# Side-chain replacements in a minibinder against an ERCC4 domain-containing protein

The target is an ERCC4 domain-containing protein from Anaerotignum.

Target sequence: MIYVDTREKKNEHIIRYFEKNGICYERKKLDVCDYTSGTGVWIERKQNLLELAGNITKENGRRIKAEFERVPPESTVYVLIEEKISCLEDVQNWSSKHSKLFGATLYRYMVSYQKRHNLKYIFCHKNSTGRIIAELLGERMR

Starting binder sequence: QLSDEEAIERFKKVFLEAQSTREVLRVLGIPGTEPFTEADYLQEFVNSPELSPKARKIIEENVEIQREVEEDEQ

Predicted structure:
Amino acid sequence: MIYVDTREKKNEHIIRYFEKNGICYERKKLDVCDYTSGTGVWIERKQNLLELAGNITKENGRRIKAEFERVPPESTVYVLIEEKISCLEDVQNWSSKHSKLFGATLYRYMVSYQKRHNLKYIFCHKNSTGRIIAELLGERMR
Amino acid sequence: QLSDEEAIERFKKVFLEAQSTREVLRVLGIPGTEPFTEADYLQEFVNSPELSPKARKIIEENVEIQREVEEDEQ
Repeated sequence: MIYVDTREKKNEHIIRYFEKNGICYERKKLDVCDYTSGTGVWIERKQNLLELAGNITKENGRRIKAEFERVPPESTVYVLIEEKISCLEDVQNWSSKHSKLFGATLYRYMVSYQKRHNLKYIFCHKNSTGRIIAELLGERMR
Repeated sequence: QLSDEEAIERFKKVFLEAQSTREVLRVLGIPGTEPFTEADYLQEFVNSPELSPKARKIIEENVEIQREVEEDEQ
């Protein structure tokens, strides 16, 4: 059973994947993250790097840090980013005219966050998001 | 004399190189490099009187995030 946070938006492609593949899911208000199955794995979805860049401002960073601290001990967090890049190192070349944050800055933040937490950033195309969530949570069609 | 866009691009190059430059200086044992951080190195660029207020604000935001990263790693 995959629990989908009731506040998660623009995730129809993920839900369609679950339904098409017989993956059981339930909408539930989660204390942290967007997806879990109760196995100590938690998934936070970002629609792109611009969303992530907006989260790391000093004001938002305190809120996000407090939210992360509510993740149960020994949990693994995946931050799944629907962005067309192949690896974390490629974030260095990212830019957006809608953000003052440079790719190098964002990259160094992300590398540091992985080192300090039991957390990994994963990049994927939107058409793969539902599959990757199911795989990370250990939920497969039977 | 530099446009805001040119100043930002120059900073981006300095920012990408800051870690390796500082690490080389630290490994070589050059005086004045400790407790010098990447954010300290970048702050000197921010303090340049040539920057327009707009370019300075953009660059400062990135240096502040770098400093927060360094502080959190302590």

All structures and binding outcomes here are computed predictions, not measurements.

## 1. p.Phe15Met

Phe15, in binder helix 1, rests against target Ala104, Thr105 and Arg108, and its backbone hydrogen-bonds to Arg108. The p.Phe15Met variant is predicted to engage the target more strongly than the starting design does.

Met15 keeps Ala104 and Thr105 but releases Arg108, which now meets binder Val69 and forms a salt bridge with binder Glu73. Binder Ile59 also gains target Phe102, while binder Asp72 loses its salt bridge to target Arg116. The slimmer methionine may let Arg108 settle against helix 3. This variant becomes the parent sequence.

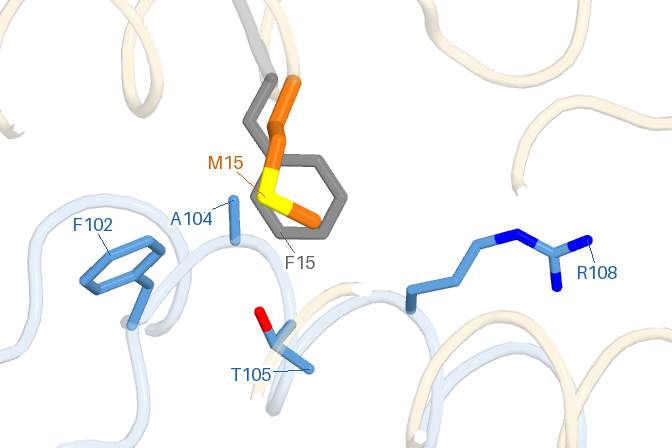
p.Phe15Met, with the old side chain gray, the new one orange, and target Phe102, Ala104, Thr105 and Arg108 blue. Only one of the repeated predictions is pictured each time, with dashes for its possible hydrogen bonds; the text goes by what most predictions agree on, which may be fewer bonds.

## 2. p.Glu73Arg

Glu73, in binder helix 3, pairs with target Arg108, hydrogen-bonds to Ser112 and touches Arg116. Put simply, p.Glu73Arg is expected to make the binder stick less tightly.

Arg73 finds no lasting partner, and target Arg108 turns back toward binder helix 1. A positive charge is probably unwelcome so near the target's arginines.

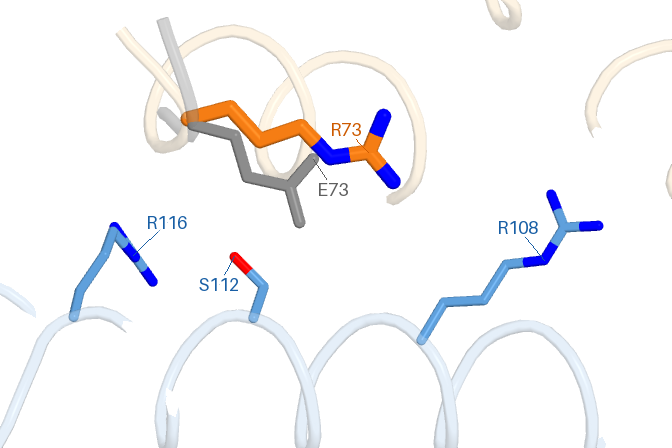
p.Glu73Arg beside target Arg108, Ser112 and Arg116.

## 3. p.Gln66Glu + p.Glu73Asp

Both binder residues face target Arg108 from helix 3: Gln66 lies against it and Glu73 pairs with its charge. The computed verdict on p.Gln66Glu + p.Glu73Asp is greatly reduced binding.

The binder cannot be placed reliably, so its new contacts are unknown. This variant alone cannot divide the loss between the replacements.

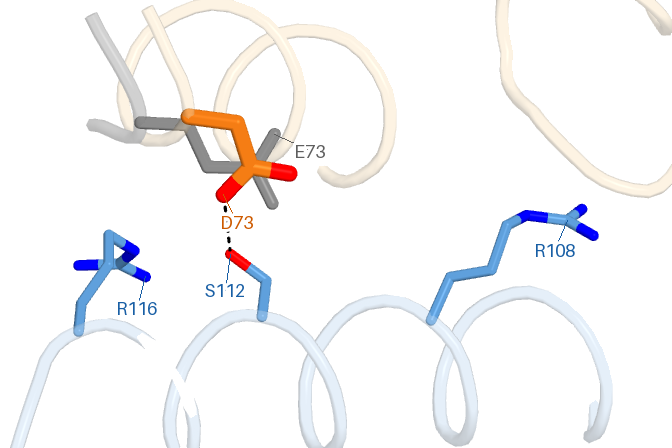
p.Glu73Asp with target Arg108, Ser112 and Arg116.

## 4. p.Asn62Arg

Asn62, in binder helix 3, hydrogen-bonds to target Thr105 and to the backbone of target Lys100 and Phe102, nestling against Leu101. The modeled outcome of p.Asn62Arg is a severely destabilized complex.

No dependable binding arrangement emerges. Arginine is probably too long for this site, and it cannot both donate and accept hydrogen bonds as an amide does.

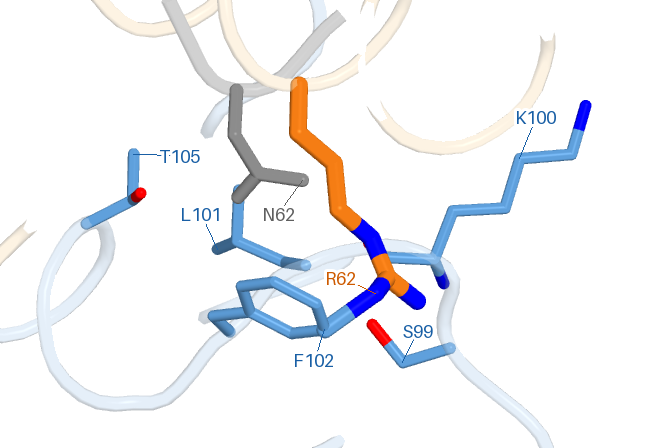
p.Asn62Arg near target Lys100, Leu101, Phe102 and Thr105.

## 5. p.Glu73Asp

Binder Glu73, which contacts target Arg108, Ser112 and Arg116, is now shortened on its own. The p.Glu73Asp variant is predicted to engage the target less strongly than the parent sequence.

Asp73 keeps the Ser112 hydrogen bond but pairs with Arg116 instead of Arg108, suggesting that reach matters as well as charge. The loss is smaller than in variant 3, so p.Gln66Glu likely adds harm in that combination.

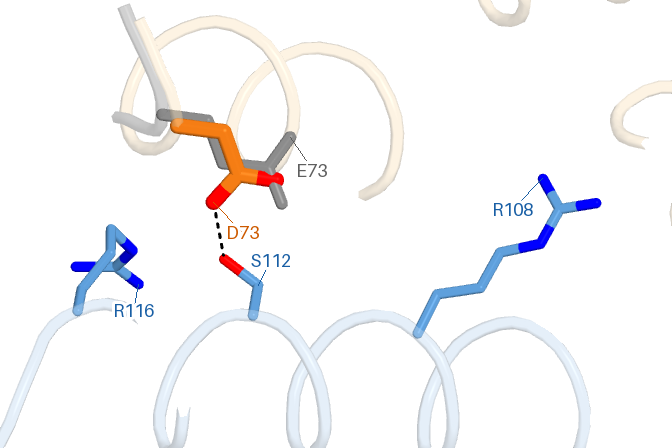
p.Glu73Asp beside target Arg108, Ser112 and Arg116.

## 6. p.Asn62Phe

An aromatic ring replaces the binder amide that bonds to target Lys100, Phe102 and Thr105. In short, p.Asn62Phe makes the modeled binder stick far less tightly.

Its position on the target becomes uncertain. The ring cannot supply those hydrogen bonds and probably crowds the target loop.

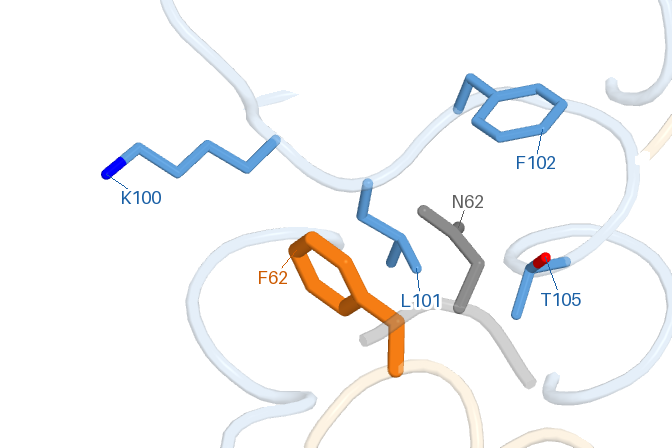
p.Asn62Phe with target Lys100, Leu101, Phe102 and Thr105.

## 7. p.Asn62Gln

This replacement keeps the amide with which binder Asn62 grips the target loop but lengthens the side chain by a carbon. The predicted verdict on p.Asn62Gln is sharply reduced binding.

Gln62 still hydrogen-bonds to the same partners, though it no longer lies snugly against target Thr105, and binder Ile59 leaves target Phe102. These modest changes hardly explain so large a loss; the extra length may disturb the surrounding fit.

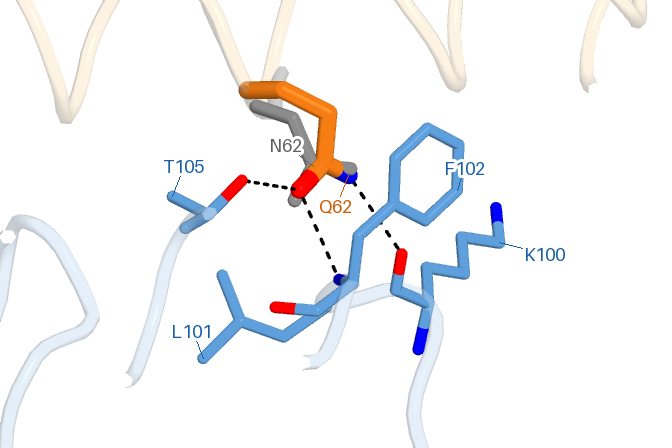
p.Asn62Gln among target Lys100, Leu101, Phe102 and Thr105.

## 8. p.Phe11Asp + p.Asp72Leu

Phe11, in binder helix 1, leans on target Phe102, while Asp72, in binder helix 3, forms a salt bridge with target Lys65. The computed outcome of p.Phe11Asp + p.Asp72Leu is a much less stable complex.

No trustworthy placement remains. Putting a charge beside Phe102 and removing one beside Lys65 could each hurt, but their effects cannot be separated.

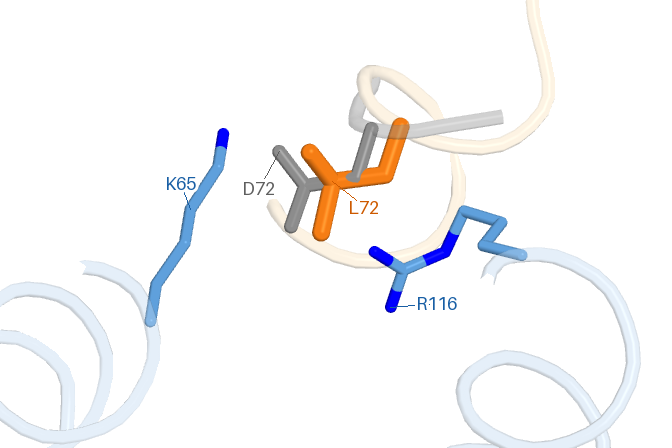
p.Asp72Leu near target Lys65 and Arg116.

## 9. p.Asn62Met

A flexible, nonpolar side chain replaces binder Asn62 where it bonds to the target loop and Thr105. The p.Asn62Met variant is expected to engage the target far less strongly than the parent sequence.

The model gives no reliable contacts. Flexibility apparently cannot substitute for a short amide with well-placed hydrogen bonds.

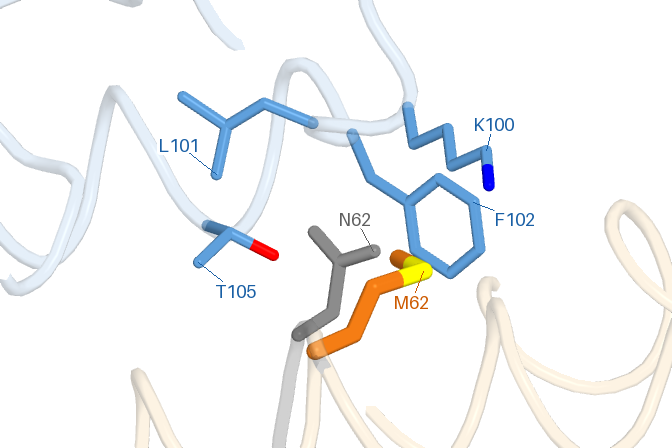
p.Asn62Met laid onto the earlier design's pose, with target Lys100, Leu101, Phe102 and Thr105.

## 10. p.Glu61His

Glu61, in binder helix 3, only grazes target Lys100. Put simply, p.Glu61His is predicted to leave the binder sticking about as before.

His61 lies against target Lys100 and Leu101, and binder Ile65 reaches target Ile56, Thr57 and Leu101. Binder Ile59 loses target Phe102, which may offset these gains. The replacement is not kept.

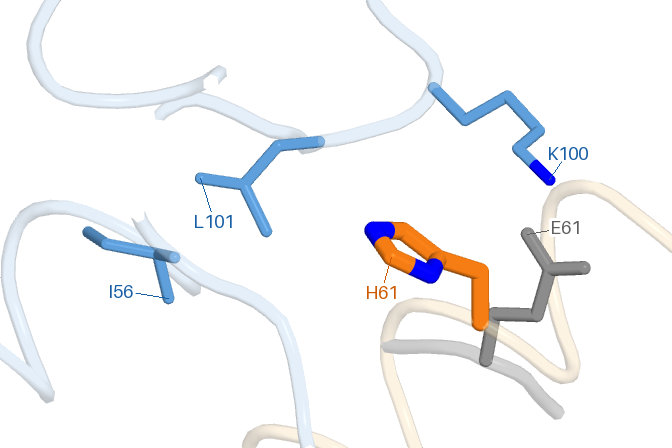
p.Glu61His with target Ile56, Lys100 and Leu101.

## 11. p.Asp72Glu

Binder Asp72, paired with target Lys65, becomes a longer acid. The computed verdict on p.Asp72Glu is essentially unchanged binding.

Glu72 forms salt bridges with both target Lys65 and Arg116. The added pairing may only repay the cost of ordering a more flexible side chain. The parent sequence retains Asp72.

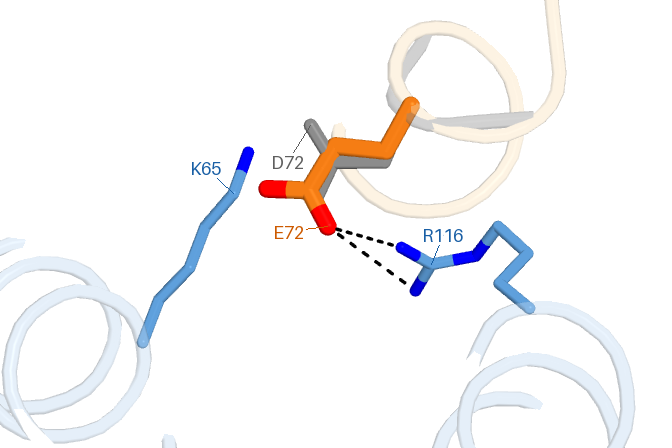
p.Asp72Glu beside target Lys65 and Arg116.

## 12. p.Lys12Met

Lys12, in binder helix 1, lies against target Phe102. The predicted outcome of p.Lys12Met is a destabilized complex.

Met12 touches the same ring and nothing else changes, so the contacts do not explain the loss.

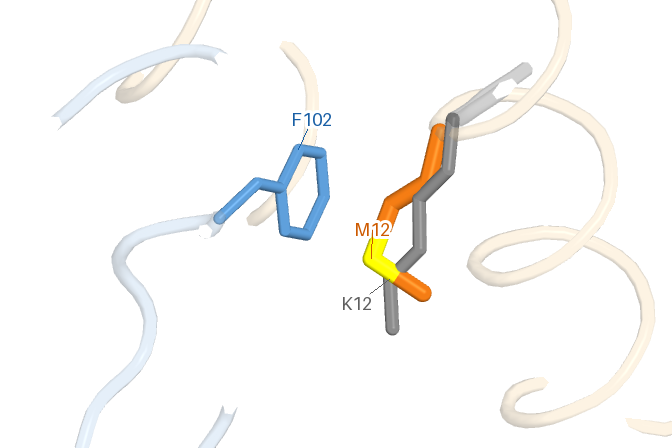
p.Lys12Met next to target Phe102.

## 13. p.Val69Leu

Val69, in binder helix 3, sits against target Arg108 and Tyr109. In the model, the p.Val69Leu variant engages the target less strongly than the parent sequence.

Leu69 keeps both neighbors, but Arg108 gives up its salt bridge with binder Glu73 and hydrogen-bonds to binder Gln66 and the Met15 backbone. The added bulk probably steers the arginine away from its acidic partner.

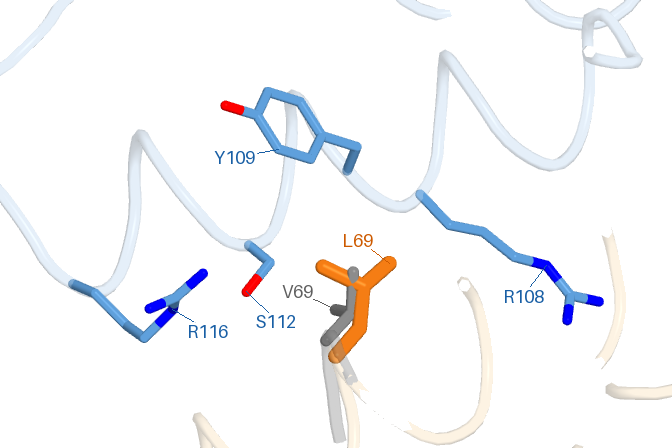
p.Val69Leu with target Arg108, Tyr109, Ser112 and Arg116.

## 14. p.Ile8Phe + p.Glu61Lys

Ile8, in binder helix 1, touches target Phe102, and binder Glu61 just brushes target Lys100. In short, p.Ile8Phe + p.Glu61Lys is expected to make the binder stick more tightly.

Phe8 stays against Phe102, while Lys61 lies along Lys100 and hydrogen-bonds to target Asn60. Binder Ile65 gains target Ile56, Asn60 and Leu101. Aromatic packing, the broader helix 3 contact or both could help; neither replacement is tested alone. Both join Met15 in the parent sequence.

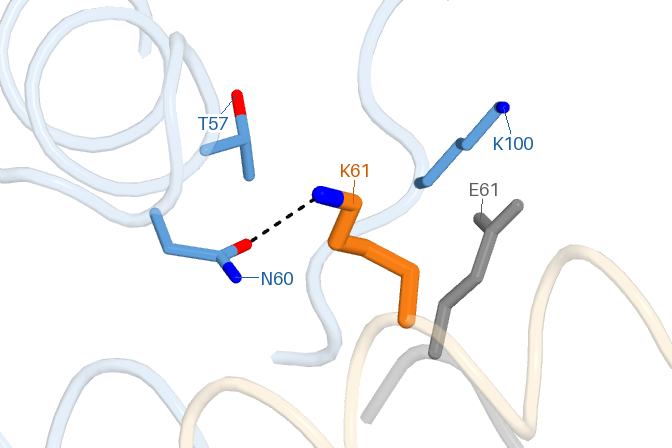
p.Glu61Lys near target Thr57, Asn60 and Lys100.

## 15. p.Val69Ser

A small polar residue replaces binder Val69 against target Arg108 and Tyr109. The modeled verdict on p.Val69Ser is greatly reduced binding.

Ser69 hydrogen-bonds to target Ser112 but abandons both former neighbors, and binder Glu73 again loses its salt bridge to Arg108. Together with the leucine result, this suggests a site suited to a nonpolar group of valine's size.

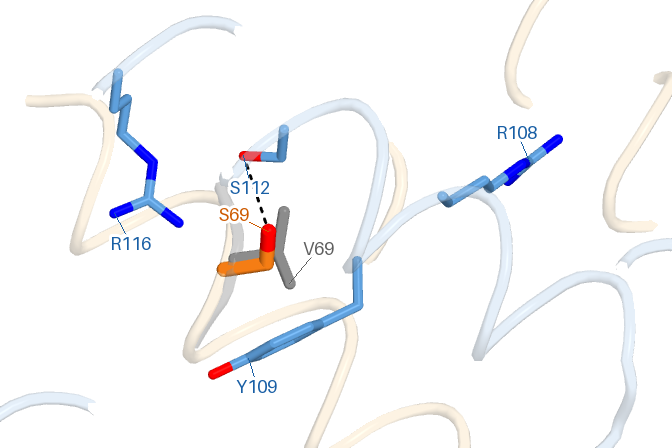
p.Val69Ser among target Arg108, Tyr109, Ser112 and Arg116.

## 16. p.Lys12Pro

Proline replaces binder Lys12 where helix 1 meets target Phe102. The predicted outcome of p.Lys12Pro is a more stable complex.

Pro12 keeps that contact, and binder Glu68 gains a salt bridge with target Arg62, while binder Ile58, Ile65 and Val69 lose target Phe102, Leu101 and Arg108, respectively. Proline often disrupts helices, but here its compact ring may suit Phe102 better than a long lysine or methionine, or subtly reseat the binder. Pro12 enters the parent sequence.

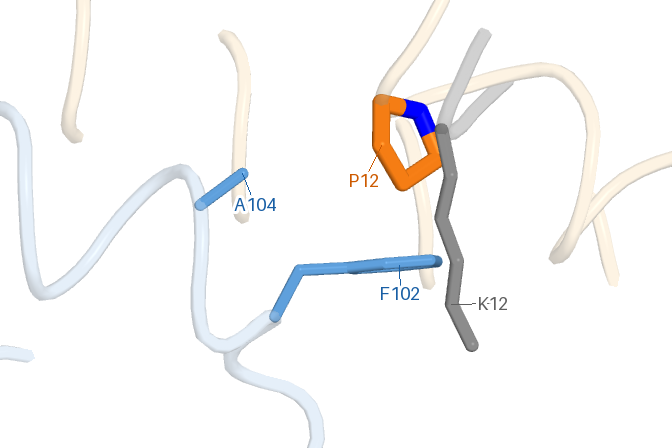
p.Lys12Pro beside target Phe102 and Ala104.

## 17. p.Ile65Phe

Ile65, in binder helix 3, fits against target Ile56, Asn60 and Thr105. The p.Ile65Phe variant is computed to engage the target less strongly than the parent sequence.

Phe65 spreads across target Ile56, Thr57, Leu101, Thr105 and Tyr109, but binder Lys61 loses its hydrogen bonds to target Asn60 and the Thr57 backbone. The ring seems to displace polar contacts worth more than its extra packing.

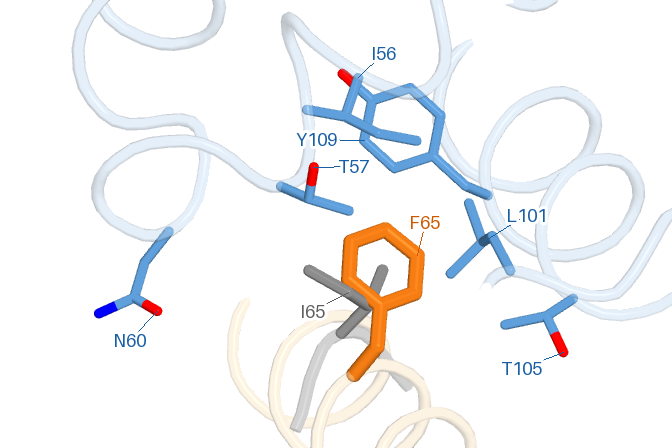
p.Ile65Phe with target Ile56, Thr57, Asn60, Leu101, Thr105 and Tyr109.

## 18. p.Ile58Glu

Ile58, in binder helix 3, rests on target Lys100. Put simply, p.Ile58Glu is predicted to make the binder stick less tightly.

Glu58 still touches Lys100 but forms no salt bridge, and relief of a like-charge approach between binder Arg22 and target Arg108 does not compensate. This position may favor nonpolar contact with the lysine's carbon chain.

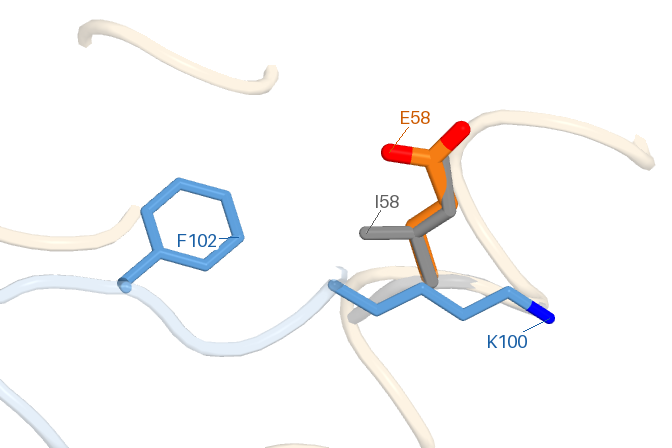
p.Ile58Glu near target Lys100 and Phe102.

## 19. p.Asp72Tyr

Binder Asp72 lies against target Lys65 and pairs with its charge. The computed outcome of p.Asp72Tyr is a less stable complex.

Tyr72 touches target Lys65, Tyr113 and Arg116 and hydrogen-bonds to His117, but the salt bridge is gone and binder Glu68 leaves target Asn60. Since glutamate is tolerated here, charge probably matters more than coverage.

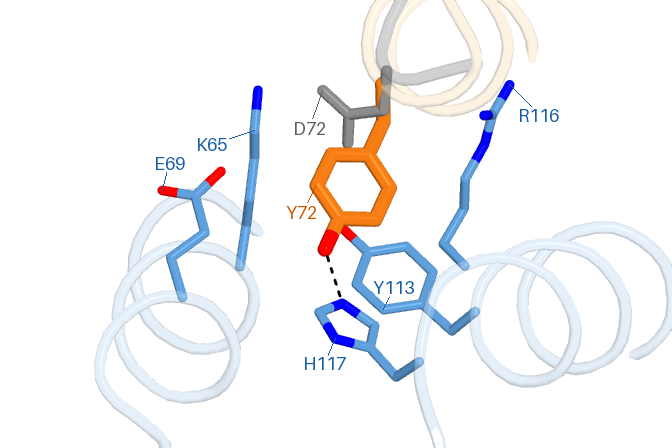
p.Asp72Tyr beside target Lys65, Tyr113, Arg116 and His117.

## Final design

The best design is variant 16, carrying p.Ile8Phe + p.Lys12Pro + p.Phe15Met + p.Glu61Lys. It is predicted to bind far better than the starting design, with a confidently modeled interface.

Final binder sequence: QLSDEEAFERFPKVMLEAQSTREVLRVLGIPGTEPFTEADYLQEFVNSPELSPKARKIIEKNVEIQREVEEDEQ

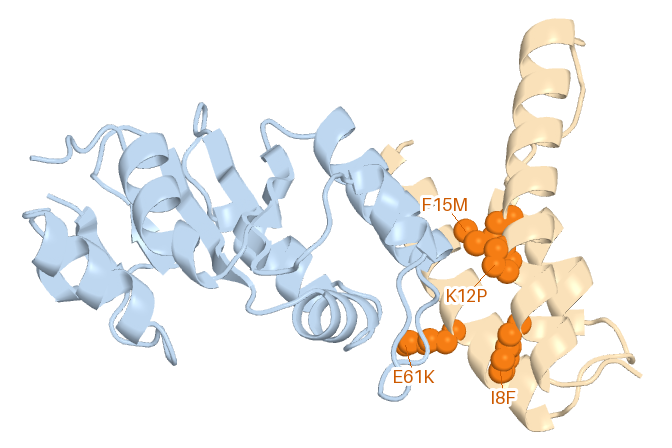
The whole final complex, with the target pale blue, the binder pale orange and side chains that differ from the start as orange spheres.

## What this target wants from a binder

The predictions favor asparagine at binder position 62, bonded to target Thr105 and the backbone of Lys100 and Phe102. Every alternative tried, even glutamine, fares far worse.

On binder helix 1, they favor a nonpolar cluster of Phe8, Phe11 and Pro12 around target Phe102, plus Met15 against target Ala104 and Thr105. On helix 3, they favor the branched Ile58, Ile65 and Val69 against target Lys100, Ile56 and Tyr109, respectively, with binder Lys61 bonding to target Thr57 and Asn60. Support for Phe8, Phe11 and Lys61 comes only from paired replacements.

Near the binder's C-terminus, the models favor acids: glutamate at 73, long enough to reach target Arg108, and either acid at 72 for target Lys65. They disfavor shortening or reversing the charge of binder Glu73, enlarging Ile65 or Val69, making Ile58 or Val69 polar, and placing methionine at 12 or tyrosine at 72. Wider contact brings no predicted benefit in these variants when it costs a well-placed hydrogen bond or salt bridge, as at positions 65 and 72.